The target is a collagen triple helix repeat domain protein from Alloactinosynnema sp. L-07, possibly a single domain of it.

Target sequence: MAFAGGGSHAYVARDDTLISVLDTATKQVVNLVEVNGLATDVAVTPNGLHAYVTQRTRSRISMIDTTTQAVTPTHVDFRGTADGLAITPDGRRAYVANRTAHTVEVIAIPPVP

Starting antibody Fv, with heavy (HC) and light (LC) chains each numbered sequentially: VH: EVQLVESGPALVKPTQTLTLTCSFSGFSLSDDGILVSWIRQPPGKALEWLALIHFLSNNNYITYSSSLKTRLTISKDTSKSQVVLTMTNMDPVDTATYYCARRDPDSELDAFGIDLWGRGTLVTVSS VL: QPVLTQPPSASGTPGQRVTISCSGSSSNIGNNHVSWYQQVPGTAPKLLIYGDNNRPSGVPDRFSGSKSATSASLAISGLQSEDEADYYCAANDNGLNLTTVFGGGTKLTVL

Folding the sequences together gives this model.
Amino acid sequence: MAFAGGGSHAYVARDDTLISVLDTATKQVVNLVEVNGLATDVAVTPNGLHAYVTQRTRSRISMIDTTTQAVTPTHVDFRGTADGLAITPDGRRAYVANRTAHTVEVIAIPPVP
Amino acid sequence: EVQLVESGPALVKPTQTLTLTCSFSGFSLSDDGILVSWIRQPPGKALEWLALIHFLSNNNYITYSSSLKTRLTISKDTSKSQVVLTMTNMDPVDTATYYCARRDPDSELDAFGIDLWGRGTLVTVSS
Amino acid sequence: QPVLTQPPSASGTPGQRVTISCSGSSSNIGNNHVSWYQQVPGTAPKLLIYGDNNRPSGVPDRFSGSKSATSASLAISGLQSEDEADYYCAANDNGLNLTTVFGGGTKLTVL
Repeated sequence: MAFAGGGSHAYVARDDTLISVLDTATKQVVNLVEVNGLATDVAVTPNGLHAYVTQRTRSRISMIDTTTQAVTPTHVDFRGTADGLAITPDGRRAYVANRTAHTVEVIAIPPVP
Repeated sequence: EVQLVESGPALVKPTQTLTLTCSFSGFSLSDDGILVSWIRQPPGKALEWLALIHFLSNNNYITYSSSLKTRLTISKDTSKSQVVLTMTNMDPVDTATYYCARRDPDSELDAFGIDLWGRGTLVTVSS
Repeated sequence: QPVLTQPPSASGTPGQRVTISCSGSSSNIGNNHVSWYQQVPGTAPKLLIYGDNNRPSGVPDRFSGSKSATSASLAISGLQSEDEADYYCAANDNGLNLTTVFGGGTKLTVL
């Protein structure tokens, strides 16, 4: 689970192909985002503009634009299960645990144009 | 053993409201986190998605076809294992076979698609 | 008008290989999985291919799917008379609030 919009919304991974977007005041699901792989974890960048999603069934990390709900695969391709995700406080990198390989993958987060 | 069955009127007059019921057996509507959709098919034409309801414990997510949103209402009755679609102001162009269908997003790796369809119910809109 | 584009018809003789194309956009096929449905006339659609290229249990391995960029393809090898049906591609479309969009369908005739 990760918060965006200054805490007004929560992004929830549910170990299925969907990310739930909740309104934190009402606790209602206000959107579902298809990520095309079993979502295990989610983290939001400090500026709130992007959510990164780890996927158990794919060797990839997906990025959600929190404004448009558009989903883009990242270029990170590794062998194993992506599980566990953290974004640095400066928003420039994401650290991903590769459970199967027992390694940590580092993703550069490009600056927003 | 897992089944969806559509029920409703075979004939509706223009301007009337259509109510369709999808009845389930062999799975629970409250615990599975499944997606149920209504999809229609005019005779000899393509499939058209109408509405979706996502089942979460005490919380549901609902979305509608943008072109038909003002005419559609989808709801569930968990105690009866039913999903209900209501479509207002019917017109002869709405003549179609109406299907309810299930997608389970919590299935095996890459299991992704509408895996269970009802048999469909033909609705004719005629004066 | 269907959002995904398929040829309206295809044909082949028993034993041949036939392909059916499906063309979409970045908001659907480009970023989302493709599924294929077989519909024998007078029956409901049946899931044939999911996740671009996977077969559910009970679907023969002569059916295969592929995807490249914003297009998808269904291939049927060793064509049989019972393959005569309508075939639909589908994908979720993120630009349309997580709706499922369908192709216009392809009527396959086995000669």

Nothing here is measured; every structure and outcome is a prediction.

Round 1 combines HC Leu35→Phe, Tyr61→Val and Arg103→Ala with LC Leu98→Glu, and the set is predicted to strongly disfavor binding. The variant has no reliable pose. In the starting design, our template, HC Leu35 touches target Leu18, HC Tyr61 lies along target Val29 to Leu32, and LC Leu98 in CDR-L3 rests on target Leu32. HC Arg103 in CDR-H3 hydrogen-bonds to target Thr17 and forms a salt bridge with Glu34, neither of which an alanine side chain can do.

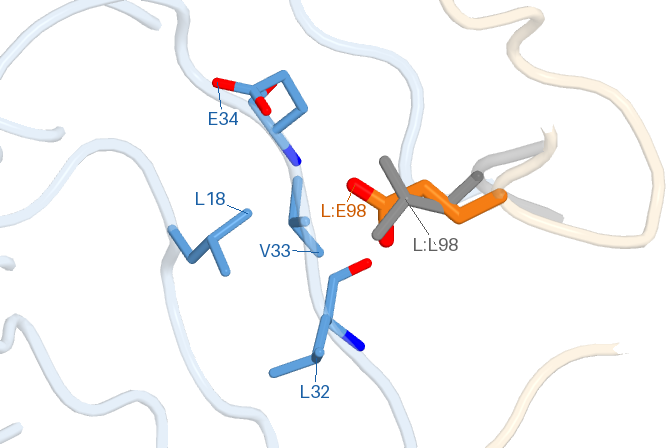
LC Leu98→Glu near target Leu18, Leu32 and Glu34, with the old side chain gray, the new one orange and the target blue. Dashes in these pictures mark polar contacts in a single prediction; the discussion ignores those that don't recur across predictions.

Round 2 tries HC Leu56→Phe and LC Leu98→Asp. In terms of binding, the pair is expected to make the binder far inferior to the template, with no dependable pose. HC Leu56 in CDR-H2 nestles against target Val29, where a ring may not fit, and aspartate puts a charge into a hydrophobic contact with target Leu32.

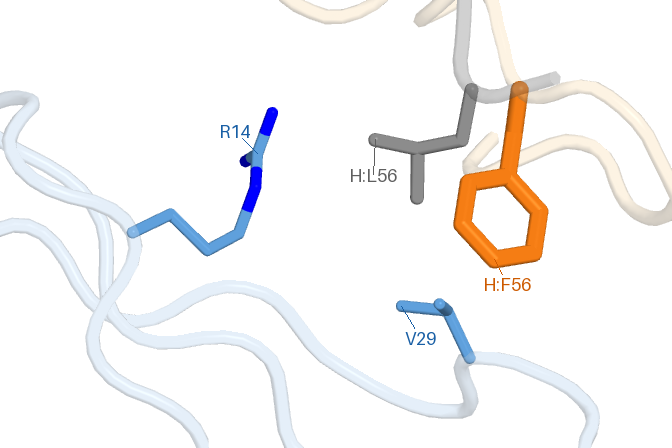
HC Leu56→Phe beside target Arg14 and Val29.

Carrying HC Asp106→Glu, Ser107→Ala and Asp110→Pro with LC Leu98→Asn, the round 3 binder is predicted to attach much less firmly. Its placement is uncertain. The original CDR-H3 residues only graze the target, but proline could reshape their loop, and LC 98 again loses its greasy side chain.

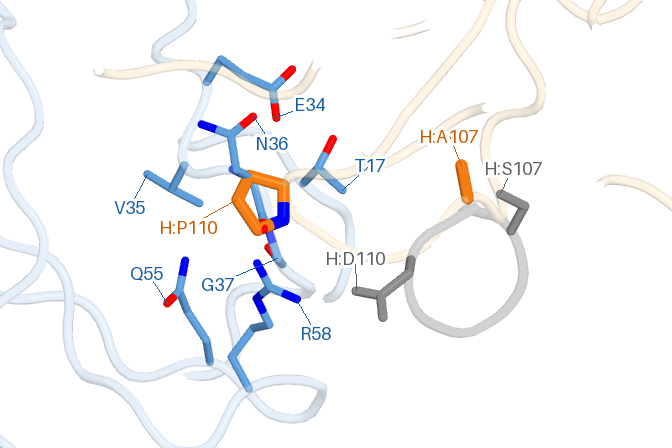
HC Asp110→Pro and Ser107→Ala near target Gly37, Gln55 and Arg58.

In round 4, HC Asn59→Ser with LC His33→Ser, Asn92→Arg and Leu98→Ala is computed to weigh heavily against binding. No clear pose emerges. In the template, HC Asn59 touches target Gln28, LC His33 in CDR-L1 leans on target Asn36, and LC Asn92 hydrogen-bonds to target Glu34. Arginine could pair with that glutamate, but the shorter neighbors probably give up packing.

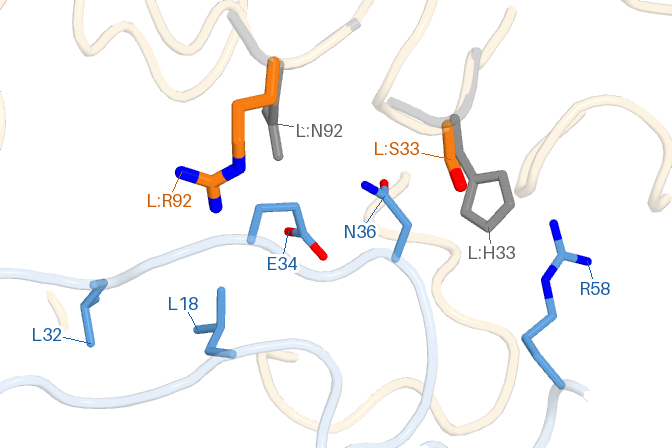
LC Asn92→Arg and His33→Ser near target Glu34, Asn36 and Arg58.

Round 5 brings HC Leu56→Thr and Phe112→Trp, which should, by prediction, leave the binder inferior to the template. The model cannot place it with confidence. Threonine offers target Val29 less hydrophobic surface, and tryptophan adds bulk at a CDR-H3 position that had no lasting contact.

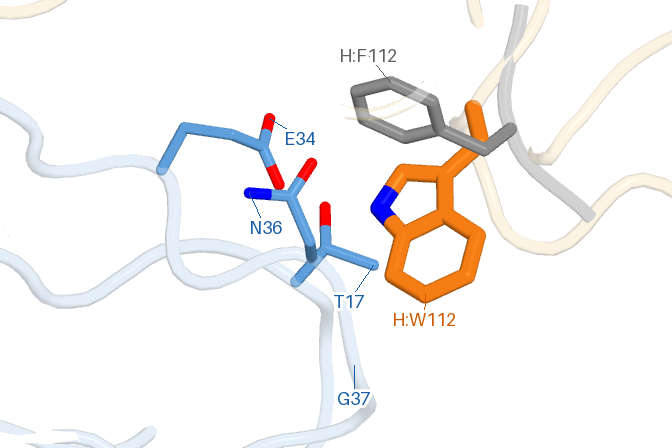
HC Phe112→Trp near target Thr17, Glu34 and Asn36.

With HC Phe112→Tyr and LC Leu98→Val, the round 6 binder is expected to hold on far less firmly, and it lacks a trustworthy pose. Valine is still hydrophobic, so leucine's reach toward target Leu32 may matter, although the enlarged ring at HC 112 could equally be responsible.

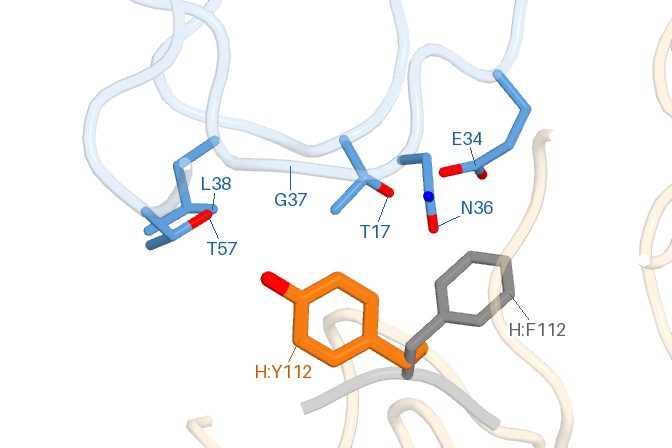
HC Phe112→Tyr near target Thr17, Glu34 and Leu38.

Round 7 introduces HC His54→Leu with LC Asn32→His, His33→Ser and Asn97→Thr, a combination predicted to sharply disfavor binding. In the template, HC His54 in CDR-H2 touches target Leu18 and Leu32, while LC Asn32 and His33 grip target Asn36. Disturbing both patches may be too much, but without a settled pose the cause stays open.

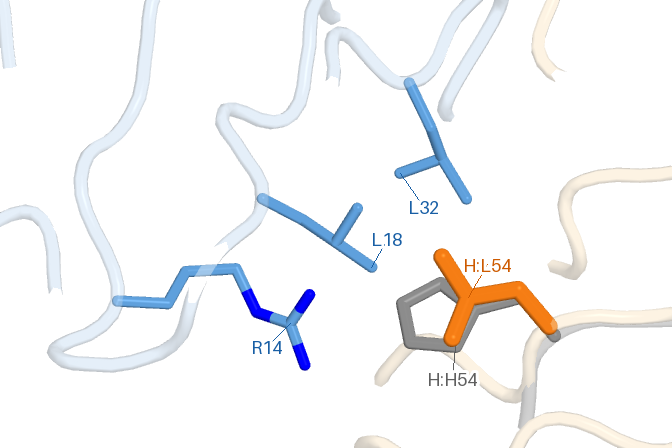
HC His54→Leu near target Arg14, Leu18 and Leu32.

Round 8 pairs HC Asn58→Asp with LC Asn97→Gly, and the modelled binder is superior to the template. Neither asparagine had a steady contact. HC Asp58 in CDR-H2 has none either, and LC Gly97 merely brushes target Asn31, so the contacts don't explain the gain. Glycine may let CDR-L3 relax. Both mutations enter the template.

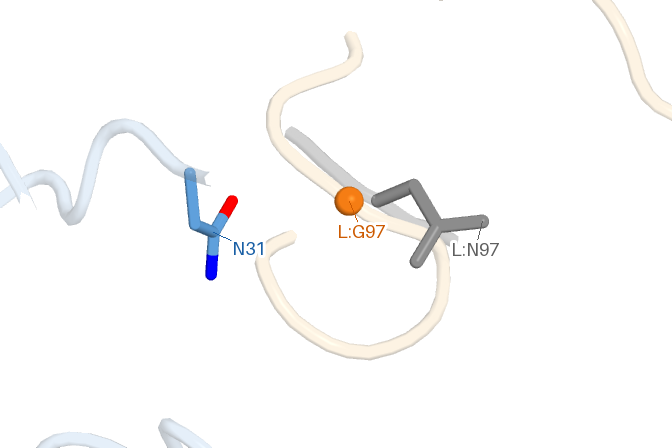
LC Asn97→Gly beside target Asn31.

Carrying HC Asn59→Asp, Tyr61→Trp and Asp110→Phe with LC Gly97→Glu, the round 9 binder is predicted to attach much more loosely, with no convincing pose. In the template, HC Asn59 now hydrogen-bonds to the backbone of target Val29, HC Tyr61 to target Asn31 and HC Asp110 to target Thr57. Tryptophan lacks tyrosine's hydroxyl, and phenylalanine's side chain cannot hydrogen-bond at all.

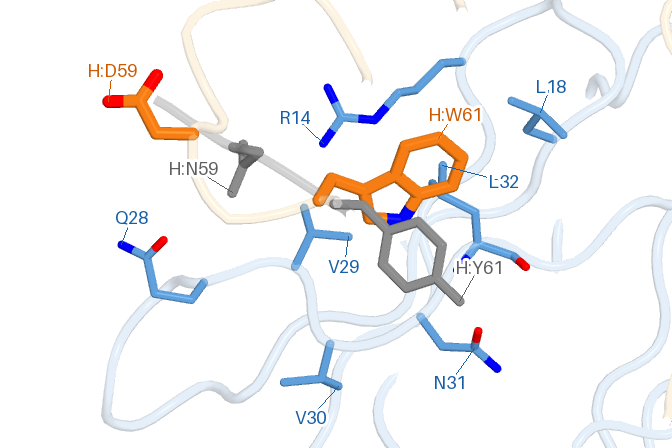
HC Tyr61→Trp and Asn59→Asp along target Gln28 to Leu32.

In round 10, HC His54→Val and Asn59→Ser with LC Asn32→His and His33→Glu are computed to favor binding. LC Glu33 stays against target Asn36 and adds a salt bridge to Arg58, while LC His32 trades its hold on Asn36 for a light touch on Val71. HC Val54 keeps the contact with target Leu32, but HC Ser59 and Tyr61 let go of target Val29. Elsewhere, HC Asp32 gains a salt bridge with target Arg14.

The new charge pairs plausibly outweigh the losses. HC Ser59 and LC His32 also appeared in earlier losing sets, a reminder that a group's result says little about each member. All four mutations carry forward.

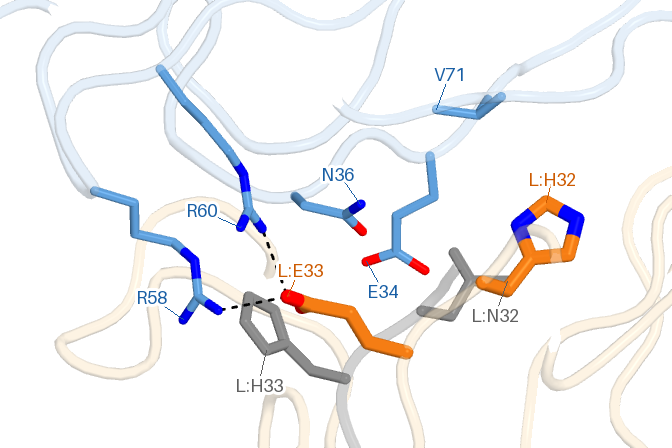
LC His33→Glu and Asn32→His near target Asn36, Arg58 and Val71.

Round 11 tests HC Gly33→Ala, Leu35→Phe and Leu56→Phe with LC Asn94→Leu, which are expected to make the binder far inferior to the template. No stable placement is found. HC Gly33 and Leu35 in CDR-H1 skim target Leu18, HC Leu56 meets target Val29, and LC Asn94 just reaches target Leu32. The heavy-chain mutations all add bulk, so crowding is a reasonable guess.

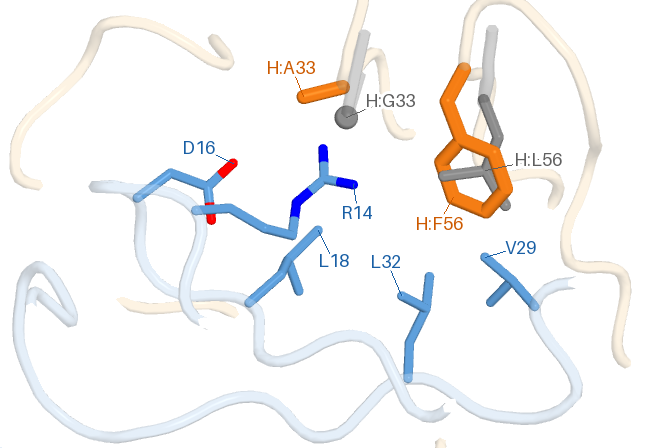
HC Leu56→Phe and Gly33→Ala near target Arg14, Leu18 and Val29.

With HC Pro105→Tyr and Phe112→Val, the round 12 binder is predicted to attach more firmly. HC Pro105 touched target Asp16 and Leu18 and made a backbone hydrogen bond with Thr17; tyrosine instead spreads across Asp16, Thr17 and Leu38. HC Val112 settles on target Thr17, where phenylalanine only grazed Glu34. HC Asp110 also shifts, hydrogen-bonding to the backbone of target Leu38. Moving the aromatic bulk along CDR-H3 seems to improve its fit, and both mutations join the template.

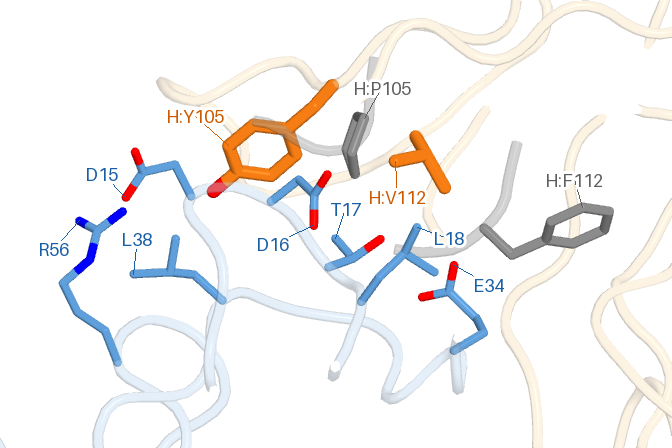
HC Pro105→Tyr and Phe112→Val near target Asp16, Thr17 and Leu38.

Round 13 applies HC Tyr105→Pro and Val112→Phe with LC Glu33→Ser and Asn92→Arg, together predicted to strongly disfavor binding. The binder adopts a different pose. LC Arg92 forms a salt bridge with target Glu34, but LC Ser33 and HC Phe112 have no steady contact, and HC Pro105 scarcely reaches target Arg58. The new charge pair apparently cannot replace the lost packing and the old bridge to Arg58.

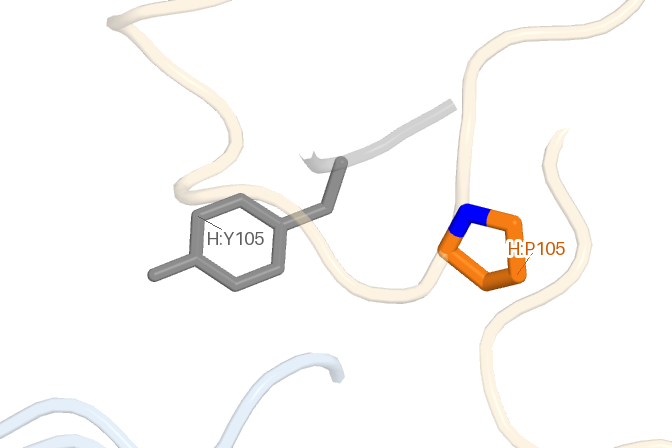
HC Tyr105→Pro, shown with the two binders superimposed.

In round 14, HC Asp110→Ser with LC Glu33→Ala, Gly97→Ser and Leu98→Arg is modelled as making the binder far inferior to the template. Its pose is unresolved. The mutations remove the acidic side chains facing target Thr57 and Arg58, and put a charge at LC 98, where leucine now rests on target Leu18. Either could be costly.

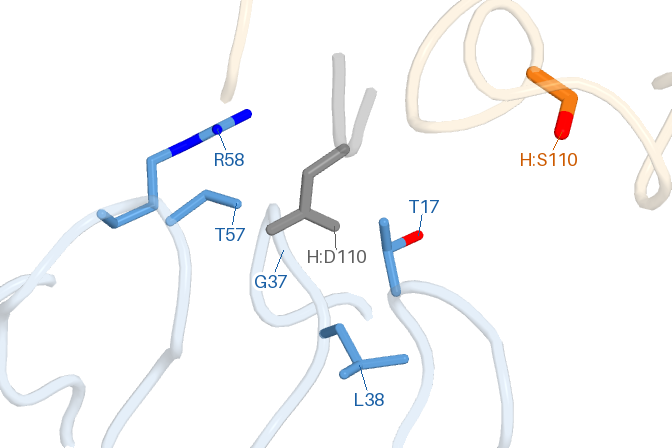
HC Asp110→Ser near target Leu38, Thr57 and Arg58.

Carrying HC Tyr105→Asn, Asp110→Tyr and Val112→Ile with LC Gly30→Pro, the round 15 binder is expected to attach less firmly. HC Asn105 hydrogen-bonds to target Asp16 and Thr17 but leaves Leu38. HC Ile112 keeps target Thr17, and LC Pro30 brushes target Pro73 as glycine did. HC Tyr110, however, loses all of aspartate's contacts with target Gly37, Leu38, Thr57 and Arg58, which looks like the main cost.

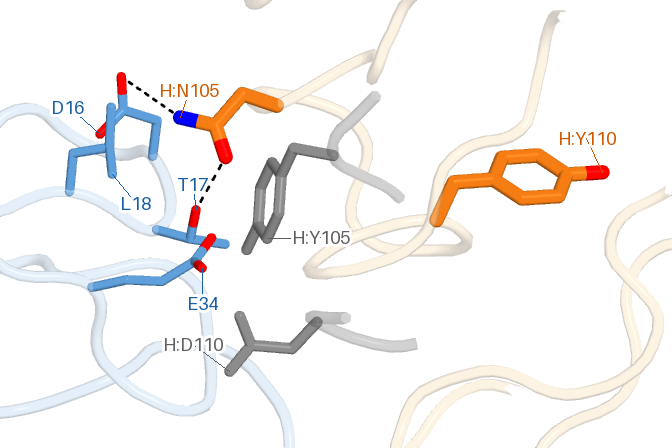
HC Asp110→Tyr and Tyr105→Asn, with target Asp16, Thr17, Leu18 and Glu34.

In round 16, HC Leu35→Glu and LC Thr100→Arg are computed to count heavily against binding. Neither position steadily touches the target before or after, yet the pose changes. Direct contacts offer no explanation; the new charges may disturb the support beneath the loops.

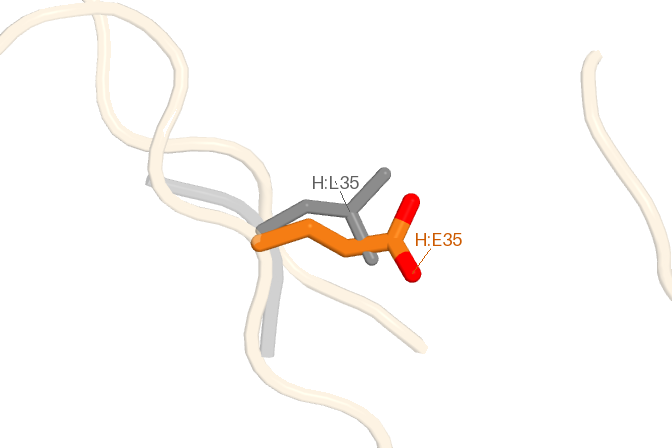
HC Leu35→Glu, shown with the two binders superimposed.

The best design is the round 12 template, predicted to bind far better than the start and with a confidently modelled interface. It carries HC His54→Val, Asn58→Asp, Asn59→Ser, Pro105→Tyr and Phe112→Val, plus LC Asn32→His, His33→Glu and Asn97→Gly.

Final sequence: VH: EVQLVESGPALVKPTQTLTLTCSFSGFSLSDDGILVSWIRQPPGKALEWLALIVFLSDSNYITYSSSLKTRLTISKDTSKSQVVLTMTNMDPVDTATYYCARRDYDSELDAVGIDLWGRGTLVTVSS VL: QPVLTQPPSASGTPGQRVTISCSGSSSNIGNHEVSWYQQVPGTAPKLLIYGDNNRPSGVPDRFSGSKSATSASLAISGLQSEDEADYYCAANDNGLGLTTVFGGGTKLTVL

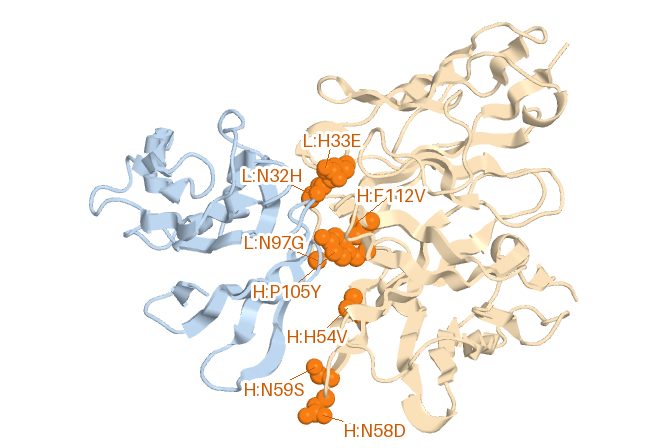
The final complex, target pale blue and binder pale orange, with the mutated side chains as orange spheres.

For this target, the predictions favor complementary charges: HC Asp32 at target Arg14, LC Glu33 at target Arg58 and HC Arg103 at target Glu34. They also favor a compact hydrogen-bonding aspartate at HC 110, against target Leu38 and Thr57, and polar LC residues at 31 to 33, 92 and 94 along target Glu34, Asn36 and Val71.

The packing favors moderate aliphatic side chains, with HC Val54 on target Leu32, HC Leu56 on Val29, HC Val112 on Thr17 and LC Leu98 on Leu18. Tyrosines suit HC 61, by target Asn31, and HC 105, across target Asp16, Thr17 and Leu38.

The predictions argue against replacing LC Leu98, HC Leu56 or HC Asp110, shrinking LC 33, putting large rings at HC 112, or adding bulk or charge at HC 35. Since every mutation comes with others, these are patterns across rounds, and none isolates a single residue's effect.